User: I want to learn what makes an antibody Fv better against one target, a LAMTOR3-like Ragulator protein from Homosclerophorida, a group of sponges. The starting sequences are below. How does this design sit on the target?

Target sequence: MAEEVQEYFKLILPTIEGLEAIVVTDKDGIPIAKASSGSVPQLALKPAFLSTFAMASEQANKLGLSQNKSIICMYSGHQLVQFNYHPVVVSLIAQESANTGSLLAVENEIQRALAELRNAVEFS
Starting design, heavy then light: VH: QVQLQQSGAEVKKPGSSVKVSCKASGGTFNPPVVSWVRQAPGQGLEWMGGIVTFPGTANYAQKFQGRVTITADESTSTAYMELSSLRSEDTAVYYCAQRRLFAKMLQYWGKGTLVTVSS VL: SYVLTQPPSASGTPGQRVAISCSGSNSNIGSYDIHWYQQLPGAAPKLLIYSNSNRASGVPDRFSGSNSGTSASLAISRLQSEDEADYYCAASIDNFTTEVFGGGTKVTVL

A model of the two together, with the target as the first chain:
């Protein structure tokens, strides 16, 4: 299943202008499935980097706006979109110029694909 | 529980094109993979091509490369197969079939669309 | 260009067991999940067996499938008149869309 999810991410990656990586991890940043282009910074794929979302989201929960679902970080050359998908975190890494709305739409499709995985595990 | 409704039978002349539709209803199957499979009279099943409806990636059997185009419209849950430069040997029943993204079998089948190519 | 080969026909009398083989164009059919489709006269195909040996919903237990690594097989035990149909083995190849069908086997109930 993890291998099939990676193949699906490889289908998605080239169809979204500016998208450089799709990574699914546990909350500690350990990869479960990923696809990336050669242009993505390698440090951004490391568990130590991807796990910062869990810490940032935990601090964001303290703002009185209920539970944080997603964080978007705009860097000078890249965008990072991360969201919770209990029990996993999904991370999209894209060029700064990528359409953020398209990245959010891709997140919805990844949600639907991961829901099929969750159902399969619960039935087996 | 997914039902696939295909467009009606067509009679076509050689050299023309046909576009067959396949509308899905009655399920929560997303995102689907849709395959097009034809069957000439008295013959077996022949895979023509398929599409992963999101992100819209299509693949075709080598025999049909250049003559077949497969598309999908997610807003209407409809897939289309267009076959151009029709010949008499393209007379067949054209089936659409659908599977779940990570299931590798064609779980749901349309009833077929007869396309007759005659001069 | 993987090819699946089936015998063109098989027959039996009611109550007998009939088996249909499915072989690939090389000796590694065991690396594929083999599916079986039943096509009754005048009808669309329907899923019968998936992933070598799993029966689709509503399929009687007299239908069984196997993949030995060098050949796949569909068996129909306690053959009944309604089992008269065409049967196709199929494989999904290394992407999300590509399918390969065998040539089909017409089962006749005598």
């Amino acid at each position: 299943m993890a291998e099939e999810v990676q193949e699906y991410f490889k289908l998605i990656l080239p169809t979204i202008e500016g998208l450089e990586a799709i990574v699914v991890t546990d909350k500690d940043g350990i990869p479960i499935a990923k696809a990336s282009s050669g242009s993505v910074p390698q440090l951004a794929l490391k568990p130590a980097f991807l796990s910062t979302f869990a810490m940032a989201s935990e601090q964001a929960n303290k703002l009185g706006l209920s539970q944080n679902k997603s964080i978007i970080c705009m860097y000078s050359g890249h965008q990072l979109v991360q969201f919770n998908y209990h029990p996993v975190v999904v991370s999209l890494i894209a060029q700064e110029s990528a359409n953020t709305g398209s990245l959010l739409a891709v997140e919805n499709e990844i949600q639907r694909a991961l829901a099929e995985l969750r159902n399969a595990v619960e039935f087996s | 529980q997914v039902q696939l409704q295909q467009s009606g039978a067509e009679v076509k002349k050689p050299g023309s094109s046909v576009k067959v539709s396949c509308k899905a209803s009655g399920g929560t199957f997303n995102p689907p993979v849709v395959s097009w499979v034809r069957q000439a009279p008295g013959q077996g099943l022949e895979w023509m091509g398929g599409i992963v409806t999101f992100p819209g990636t299509a693949n075709y059997a080598q025999k049909f490369q250049g003559r077949v185009t497969i598309t999908a419209d997610e807003s209407t849950s409809t897939a289309y197969m267009e076959l151009s430069s029709l010949r008499s040997e393209d007379t067949a029943v054209y089936y659409c079939a659908q599977r779940r993204l990570f299931a590798k079998m064609l779980q749901y089948w349309g009833k077929g669309t007869l396309v007759t190519v005659s001069s | 260009s993987y090819v699946l080969t089936q015998p063109p026909s098989a027959s039996g009398t009611p109550g007998q067991r009939v088996a249909i083989s499915c072989s690939g164009s090389n000796s590694n059919i065991g690396s594929y999940d083999i599916h079986w489709y039943q096509q009754l006269p005048g009808a669309a195909p329907k899923l019968l067996i998936y992933s070598n040996s799993n029966r689709a919903s509503g399929v009687p237990d007299r239908f069984s499938g196997s993949n030995s690594g060098t050949s796949a097989s569909l068996a129909i035990s306690r053959l009944q008149s309604e089992d008269e149909a065409d049967y196709y083995c199929a494989a999904s190849i290394d992407n999300f869309t590509t399918e390969v069908f065998g040539g089909g086997t017409k089962v006749t109930v005598l």

Advisor: The structures are modelled, and every verdict on binding is a prediction computed from the modelled interface, not a measurement. Residues are numbered sequentially along each chain. The antibody covers two stretches of target helix, roughly Glu4 to Thr15 and Val106 to Ala115, plus loop residues beside them. The surface mixes greasy patches with acids.

The heavy chain does most of the work. In CDR-H2, Val52, Pro55 and Thr57 pack on target Leu11, with Pro55 also reaching Ile12 and Thr15. Phe54 packs on Ile12 and Glu109, and its backbone hydrogen-bonds to Tyr8. In CDR-H3, Leu101 and Phe102 cover Tyr8 and Ala113, Phe102 also meets Glu4 and Val5, and Arg100 forms a salt bridge with Glu116. In CDR-H1, Asn30 packs on Arg112. The light chain adds Phe96, in CDR-L3, against Glu7 and Tyr8.

User: Take heavy F29S + T57V as the first step, with the start as the reference. Would it be expected to raise or lower binding to the target?

Advisor: Raise it, most likely, so both substitutions enter the reference. Residue 57, in CDR-H2, packs on target Leu11 as Thr and still does as Val. A nonpolar side chain probably suits that leucine better. Residue 29, in CDR-H1, hardly meets the target as Phe; as Ser, its backbone hydrogen-bonds to Arg112. The backbones of heavy Phe102 and Ala103 also gain hydrogen bonds to Glu116, while Asn30 loses its packing on Arg112. The step can't say which substitution matters more.

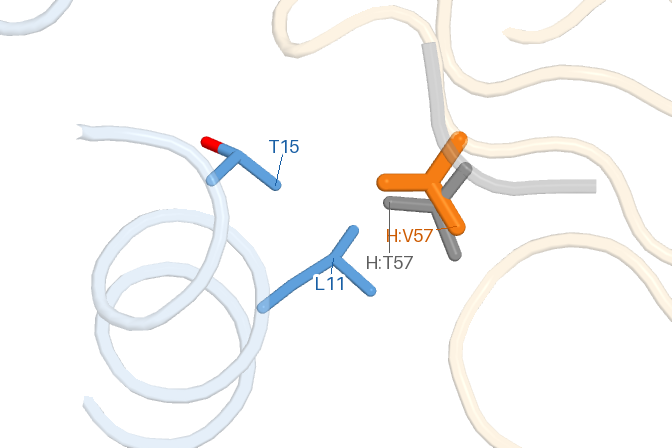
Heavy T57V, with the old side chain in gray, the new one in orange, and target Leu11 and Thr15 in blue. These views use one predicted model apiece and draw its polar contacts as dashes; the description keeps to bonds found in a majority of the models.

User: Next, evaluate heavy L101K + K104R, both in CDR-H3: is it predicted to be a better binder, a worse one, or equivalent?

Advisor: A worse binder, by prediction, so the reference stays. Leu101 packs on target Tyr8 and Ala113. Lys101 keeps Tyr8 and gains salt bridges with Glu109 and Glu116, but gives up Ala113. Arg104 holds the same salt bridge with Glu4 that Lys104 had. The new charge pairs perhaps don't repay the loss of a nonpolar side chain at 101, though the two substitutions aren't separated.

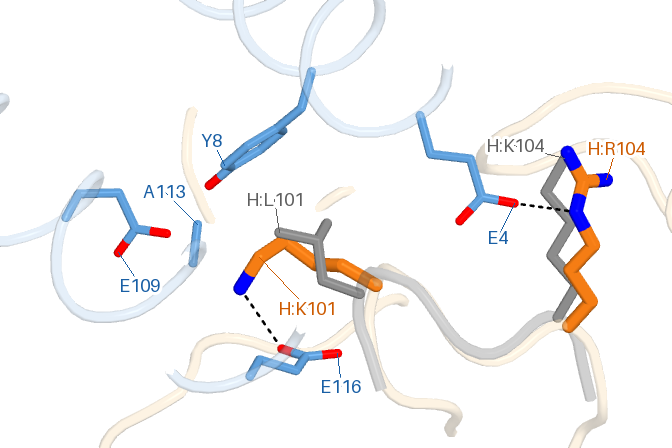
Heavy L101K and K104R, with target Glu4, Tyr8, Glu109, Ala113 and Glu116.

User: Is this binder predicted to improve with heavy F102H + light Y50I?

Advisor: It appears not; predicted binding worsens by a large margin, and the reference stays. In the reference, heavy Phe102 packs on target Glu4, Val5, Tyr8, Ala113, Glu116 and Leu117, and its backbone hydrogen-bonds to Glu116. Light Tyr50, a framework residue, only brushes Phe123. For the variant, the model can't place the antibody reliably, so no new contacts can be read. His is smaller and more polar than Phe, which may suit this largely greasy spot poorly, but the light substitution came along too.

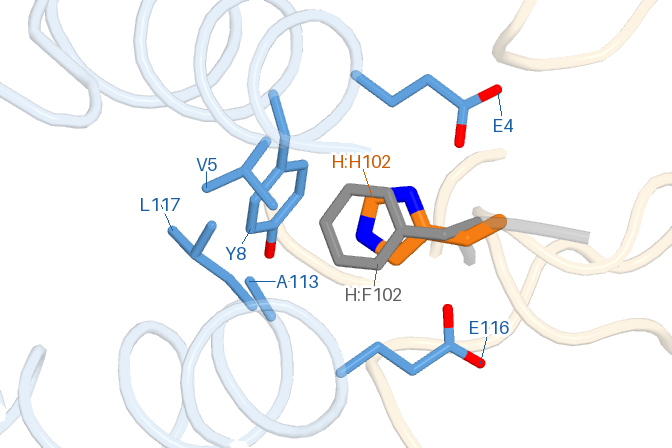
Heavy F102H, with target Glu4, Val5, Tyr8, Ala113, Glu116 and Leu117.

User: For heavy M105E + light T97S, which way is binding predicted to move?

Advisor: Upward: predicted binding improves, and both substitutions join the reference. Yet neither residue, one in CDR-H3 and one in CDR-L3, has a steady target contact before or after. Elsewhere, light Phe96 begins packing on Leu11, while the backbone of heavy Ala103 loses its hydrogen bond to Glu116. Those mixed shifts don't really explain the gain, and the pair can't be split.

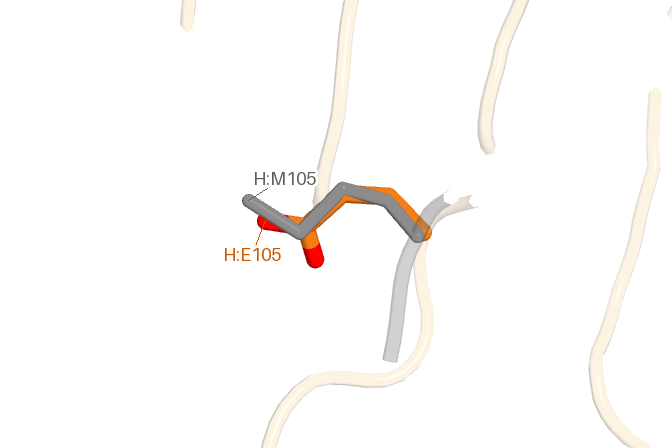
Heavy M105E, at a position with no target residue close enough to draw.

User: Is heavy N30D + F102L predicted to bind the target worse than the reference?

Advisor: Yes, much worse by prediction, and the reference is unchanged. Asp30 packs on target Arg112, where Asn30 makes only light contact. At 102, Leu still packs on Glu4, Val5 and Glu116 and adds Met1, but it loses Tyr8, Ala113, Leu117 and the backbone hydrogen bond to Glu116. Heavy Pro31 also comes off Ala113. Leu is smaller than Phe and has no ring, so it may fill this site less well; the share owed to Asp30 is unknown.

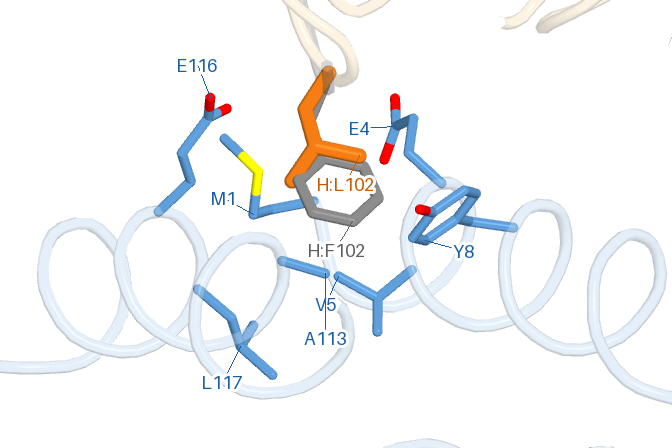
Heavy F102L, with target Met1, Glu4, Val5, Tyr8, Ala113, Glu116 and Leu117.

User: What is heavy N30H + F102N predicted to do to the strength of the complex?

Advisor: It weakens it greatly, according to the prediction, so the reference holds. Asn102 makes only slight contact with target Glu4, Glu116, Leu117 and Ala120, in place of Phe102's broad packing and backbone hydrogen bond. His30 lightly meets Arg112 and Glu116, and Pro31 again loses Ala113. A small, polar side chain at 102 likely gives the greasy residues little to pack against, though His30 may contribute.

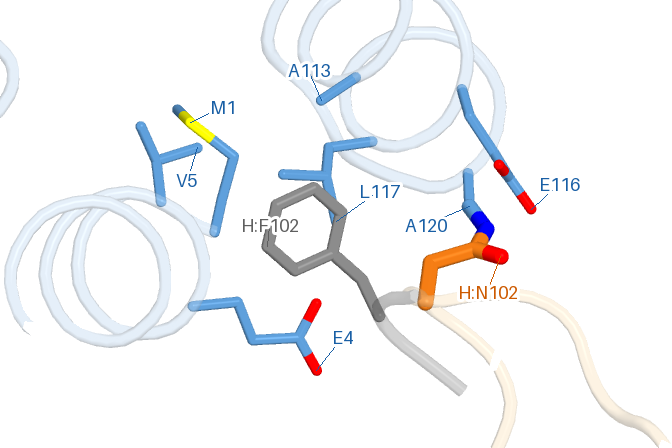
Heavy F102N, with target Met1, Glu4, Val5, Ala113, Glu116, Leu117 and Ala120.

User: Would heavy F102L + light N95D be expected to raise or lower binding?

Advisor: Lower it, most likely, and by a lot; the reference stays. Leu102 keeps target Glu4, Val5, Glu116 and Leu117, along with the backbone hydrogen bond to Glu116, but loses Tyr8 and Ala113. Light residue 95, in CDR-L3, lies near Glu4 and Glu7. As Asp it packs on Glu7, yet places a negative charge beside two others. That repulsion is a plausible cost, as is the smaller side chain at 102, and this step can't weigh them.

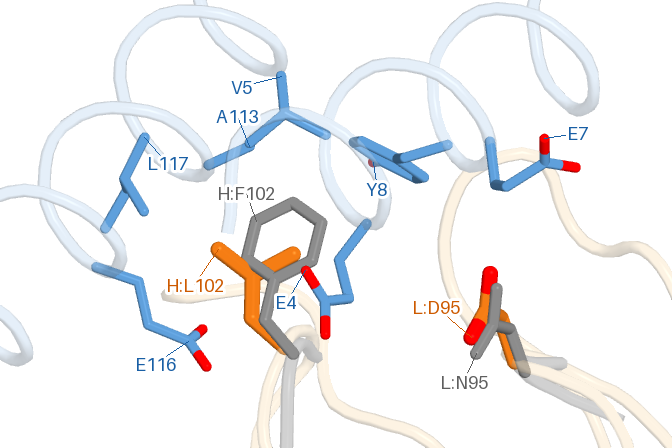
Heavy F102L and light N95D, with target Glu4, Val5, Glu7, Tyr8, Ala113, Glu116 and Leu117.

User: Evaluate light N95S by itself: predicted better, worse or equivalent?

Advisor: Equivalent, or very nearly, by prediction; the reference keeps Asn95. Asn lightly touches target Glu4 and Glu7, while Ser packs on Glu7. Both are small, polar and uncharged, which probably explains why the exchange matters so little.

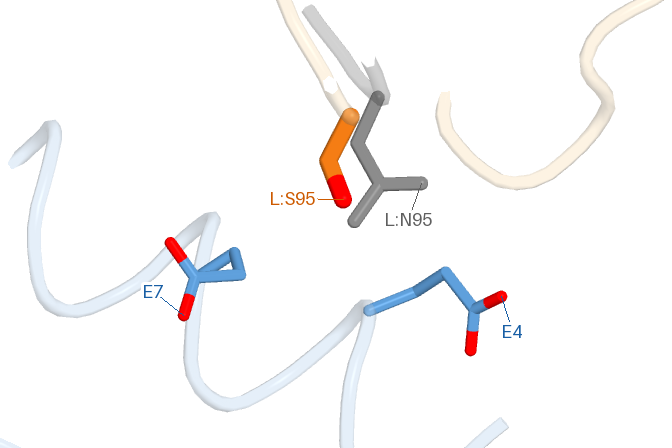
Light N95S, with target Glu4 and Glu7.

User: Does heavy N30E + F54I look like an improvement in the predictions?

Advisor: It appears not; predicted binding worsens, and the reference remains. Glu30 gains packing and a salt bridge with target Arg112. Ile54 keeps its backbone hydrogen bond to Tyr8 and its packing on Glu109, but loses Ile12 and Val106. Phe102 also gives up Leu117, and Pro31 gives up Ala113. The smaller Ile probably covers less of the greasy surface than Phe54, at a cost the new salt bridge doesn't cover, though the two substitutions remain tangled.

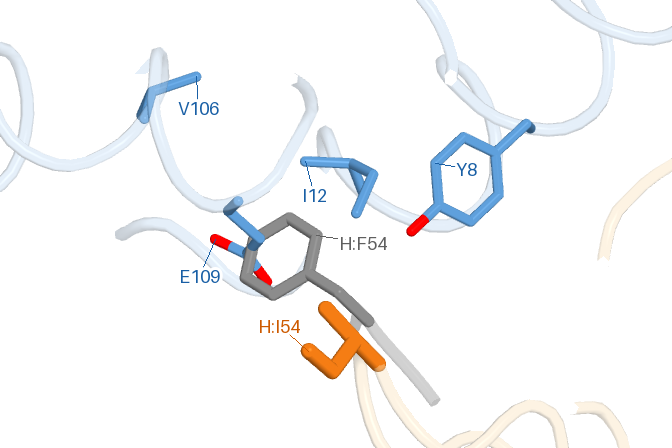
Heavy F54I, with target Tyr8, Ile12, Val106 and Glu109.

User: For heavy S29G + F102M, what direction of change is predicted?

Advisor: Downward: predicted binding deteriorates, so the reference stands. Gly29 has no steady target contact, and the backbone hydrogen bond that Ser29 makes to Arg112 is gone. Met102 keeps target Glu4, Val5, Tyr8 and the backbone hydrogen bond to Glu116, but loses Ala113 and Leu117. Met is greasy but lacks Phe's aromatic ring, which may be part of the cost; the change at 29 may be another.

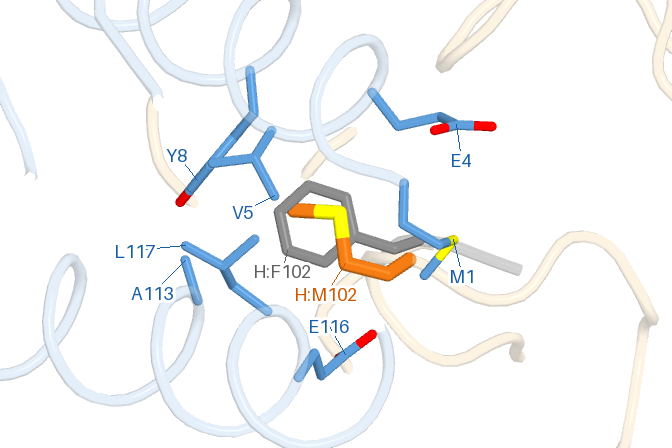
Heavy F102M, with target Met1, Glu4, Val5, Tyr8, Ala113, Glu116 and Leu117.

User: Is heavy F102Y + light F96L predicted to be worse than the reference?

Advisor: Yes, far worse by prediction, and it isn't carried forward. Tyr102 keeps target Glu4, Val5 and Ala113, and its side chain hydrogen-bonds to the backbone of Ala113. It loses Tyr8, Glu116, Leu117 and the backbone hydrogen bond to Glu116. Light Leu96 holds Leu11 but drops Glu7 and Tyr8. So an aromatic ring at 102 isn't enough here; Tyr's added polarity may count against it, but the loss of Phe96 confounds the reading.

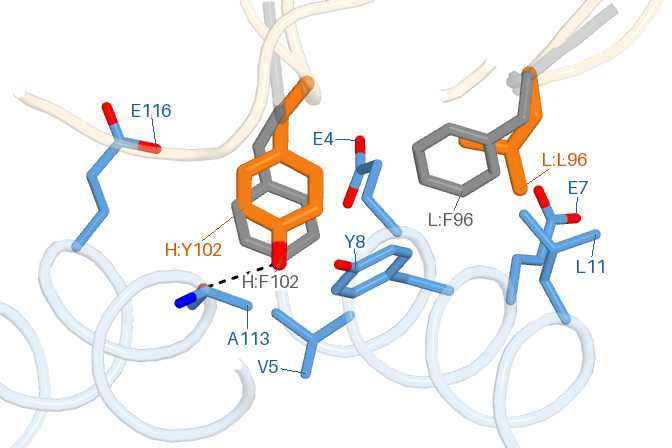
Heavy F102Y and light F96L, with target Glu4, Val5, Glu7, Tyr8, Leu11, Ala113 and Glu116.

User: What is heavy P32S, in CDR-H1, predicted to do to the strength of the complex?

Advisor: It strengthens it, by prediction, and Ser32 joins the reference. Residue 32 has no steady target contact as Pro or as Ser. Nearby, Asn30 now packs on target Arg112, but the backbone of Ser29 loses its hydrogen bond there and Phe102 loses Ala113. The gain belongs to this substitution, which stands alone, but the contacts don't settle why.

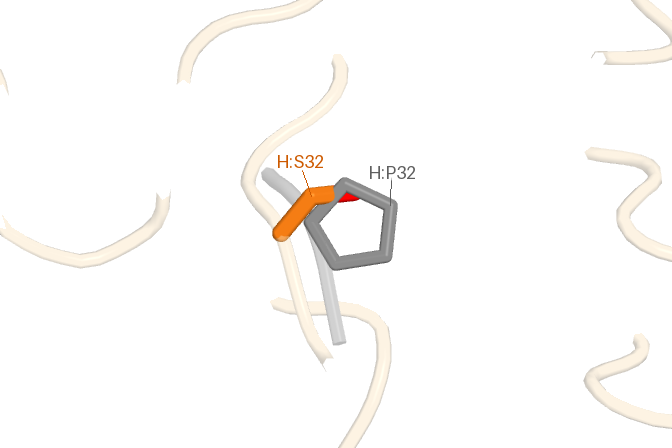
Heavy P32S, at a position with no target residue close enough to draw.

User: Would heavy P55L be expected to raise or lower binding?

Advisor: Lower it, most likely, and severely; the reference keeps Pro55. In CDR-H2, Pro55 packs on target Leu11, Ile12 and Thr15. With Leu there, the model finds no dependable placement, so its contacts can't be compared. Leu is also nonpolar, so greasiness alone evidently isn't what this position needs; its larger side chain may not fit.

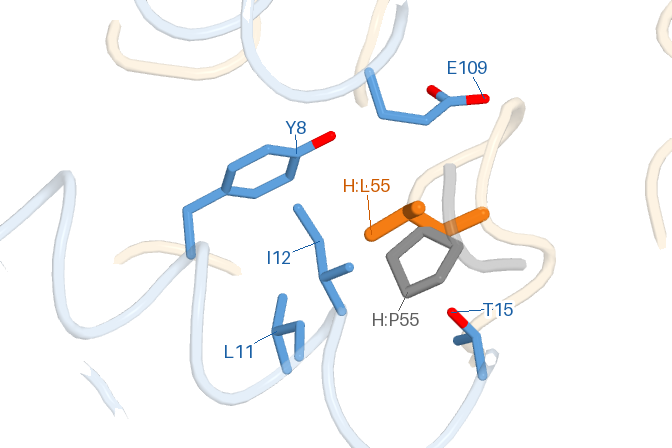
Heavy P55L, with target Tyr8, Leu11, Ile12, Thr15 and Glu109.

User: Evaluate heavy F102L + light F96Y: predicted better, worse or equivalent?

Advisor: A worse binder, by prediction, so the reference stays. In the current reference, Phe102 packs on target Met1, Glu4, Val5, Tyr8 and Leu117. Leu102 loses Tyr8 but gains Glu116, including a backbone hydrogen bond. Light Tyr96 keeps Glu7 and Tyr8, adds Leu11, and its side chain hydrogen-bonds to the backbone of Glu4. Heavy Lys104 gains a salt bridge with Glu4, while light Asn95 loses its hydrogen bond to Glu7. The extra polar contacts perhaps don't replace Phe102's bulk, though Tyr96 isn't tested separately.

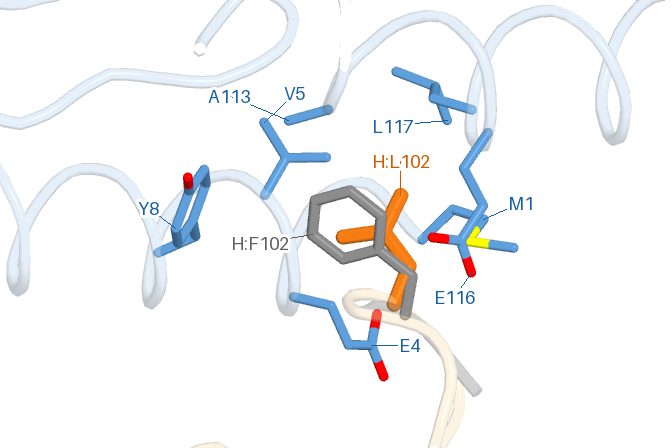
Heavy F102L, with target Met1, Glu4, Val5, Tyr8, Ala113, Glu116 and Leu117.

User: Which design stands as the best overall?

Advisor: The one carrying heavy F29S + P32S + T57V + M105E and light T97S. It is predicted to bind far better than the start, with a confidently modelled interface.

Final design, heavy then light: VH: QVQLQQSGAEVKKPGSSVKVSCKASGGTSNPSVVSWVRQAPGQGLEWMGGIVTFPGVANYAQKFQGRVTITADESTSTAYMELSSLRSEDTAVYYCAQRRLFAKELQYWGKGTLVTVSS VL: SYVLTQPPSASGTPGQRVAISCSGSNSNIGSYDIHWYQQLPGAAPKLLIYSNSNRASGVPDRFSGSNSGTSASLAISRLQSEDEADYYCAASIDNFSTEVFGGGTKVTVL

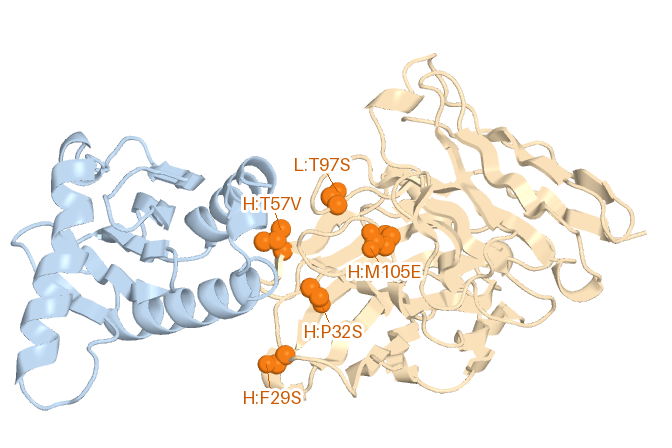
The whole final complex, with the target in pale blue, the binder in pale orange, and the side chains that differ from the start as orange spheres.

User: So what does this target want from a binder?

Advisor: The predictions favor a greasy heavy-chain core. Position 102 is the most consistent: His, Asn, Leu, Met and Tyr all fare worse than Phe there, though always alongside another substitution. Keep Phe54 against Ile12 and Val106, and Leu101 against Tyr8 and Ala113; each rests on one paired step. Pro55 has the cleanest support, since replacing it alone is predicted to be very costly. Val57 suits Leu11, but arrived with Ser29.

On the light chain, Phe96 covers Glu7 and Tyr8. Its replacements always came with a change at 102, so its own worth is unproven. Position 95 accepts Asn or Ser equally; Asp is best avoided beside Glu4 and Glu7, a caution drawn from charge and one paired step.

New charge pairs are no substitute for lost greasy packing: salt bridges gained at 101 and 30 both came in steps predicted to be worse. What suits position 30 remains open. Finally, look beyond direct contacts. Ser32 helps by itself in the predictions, and Glu105 with light Ser97 helps as a pair, though none of them steadily touches the target.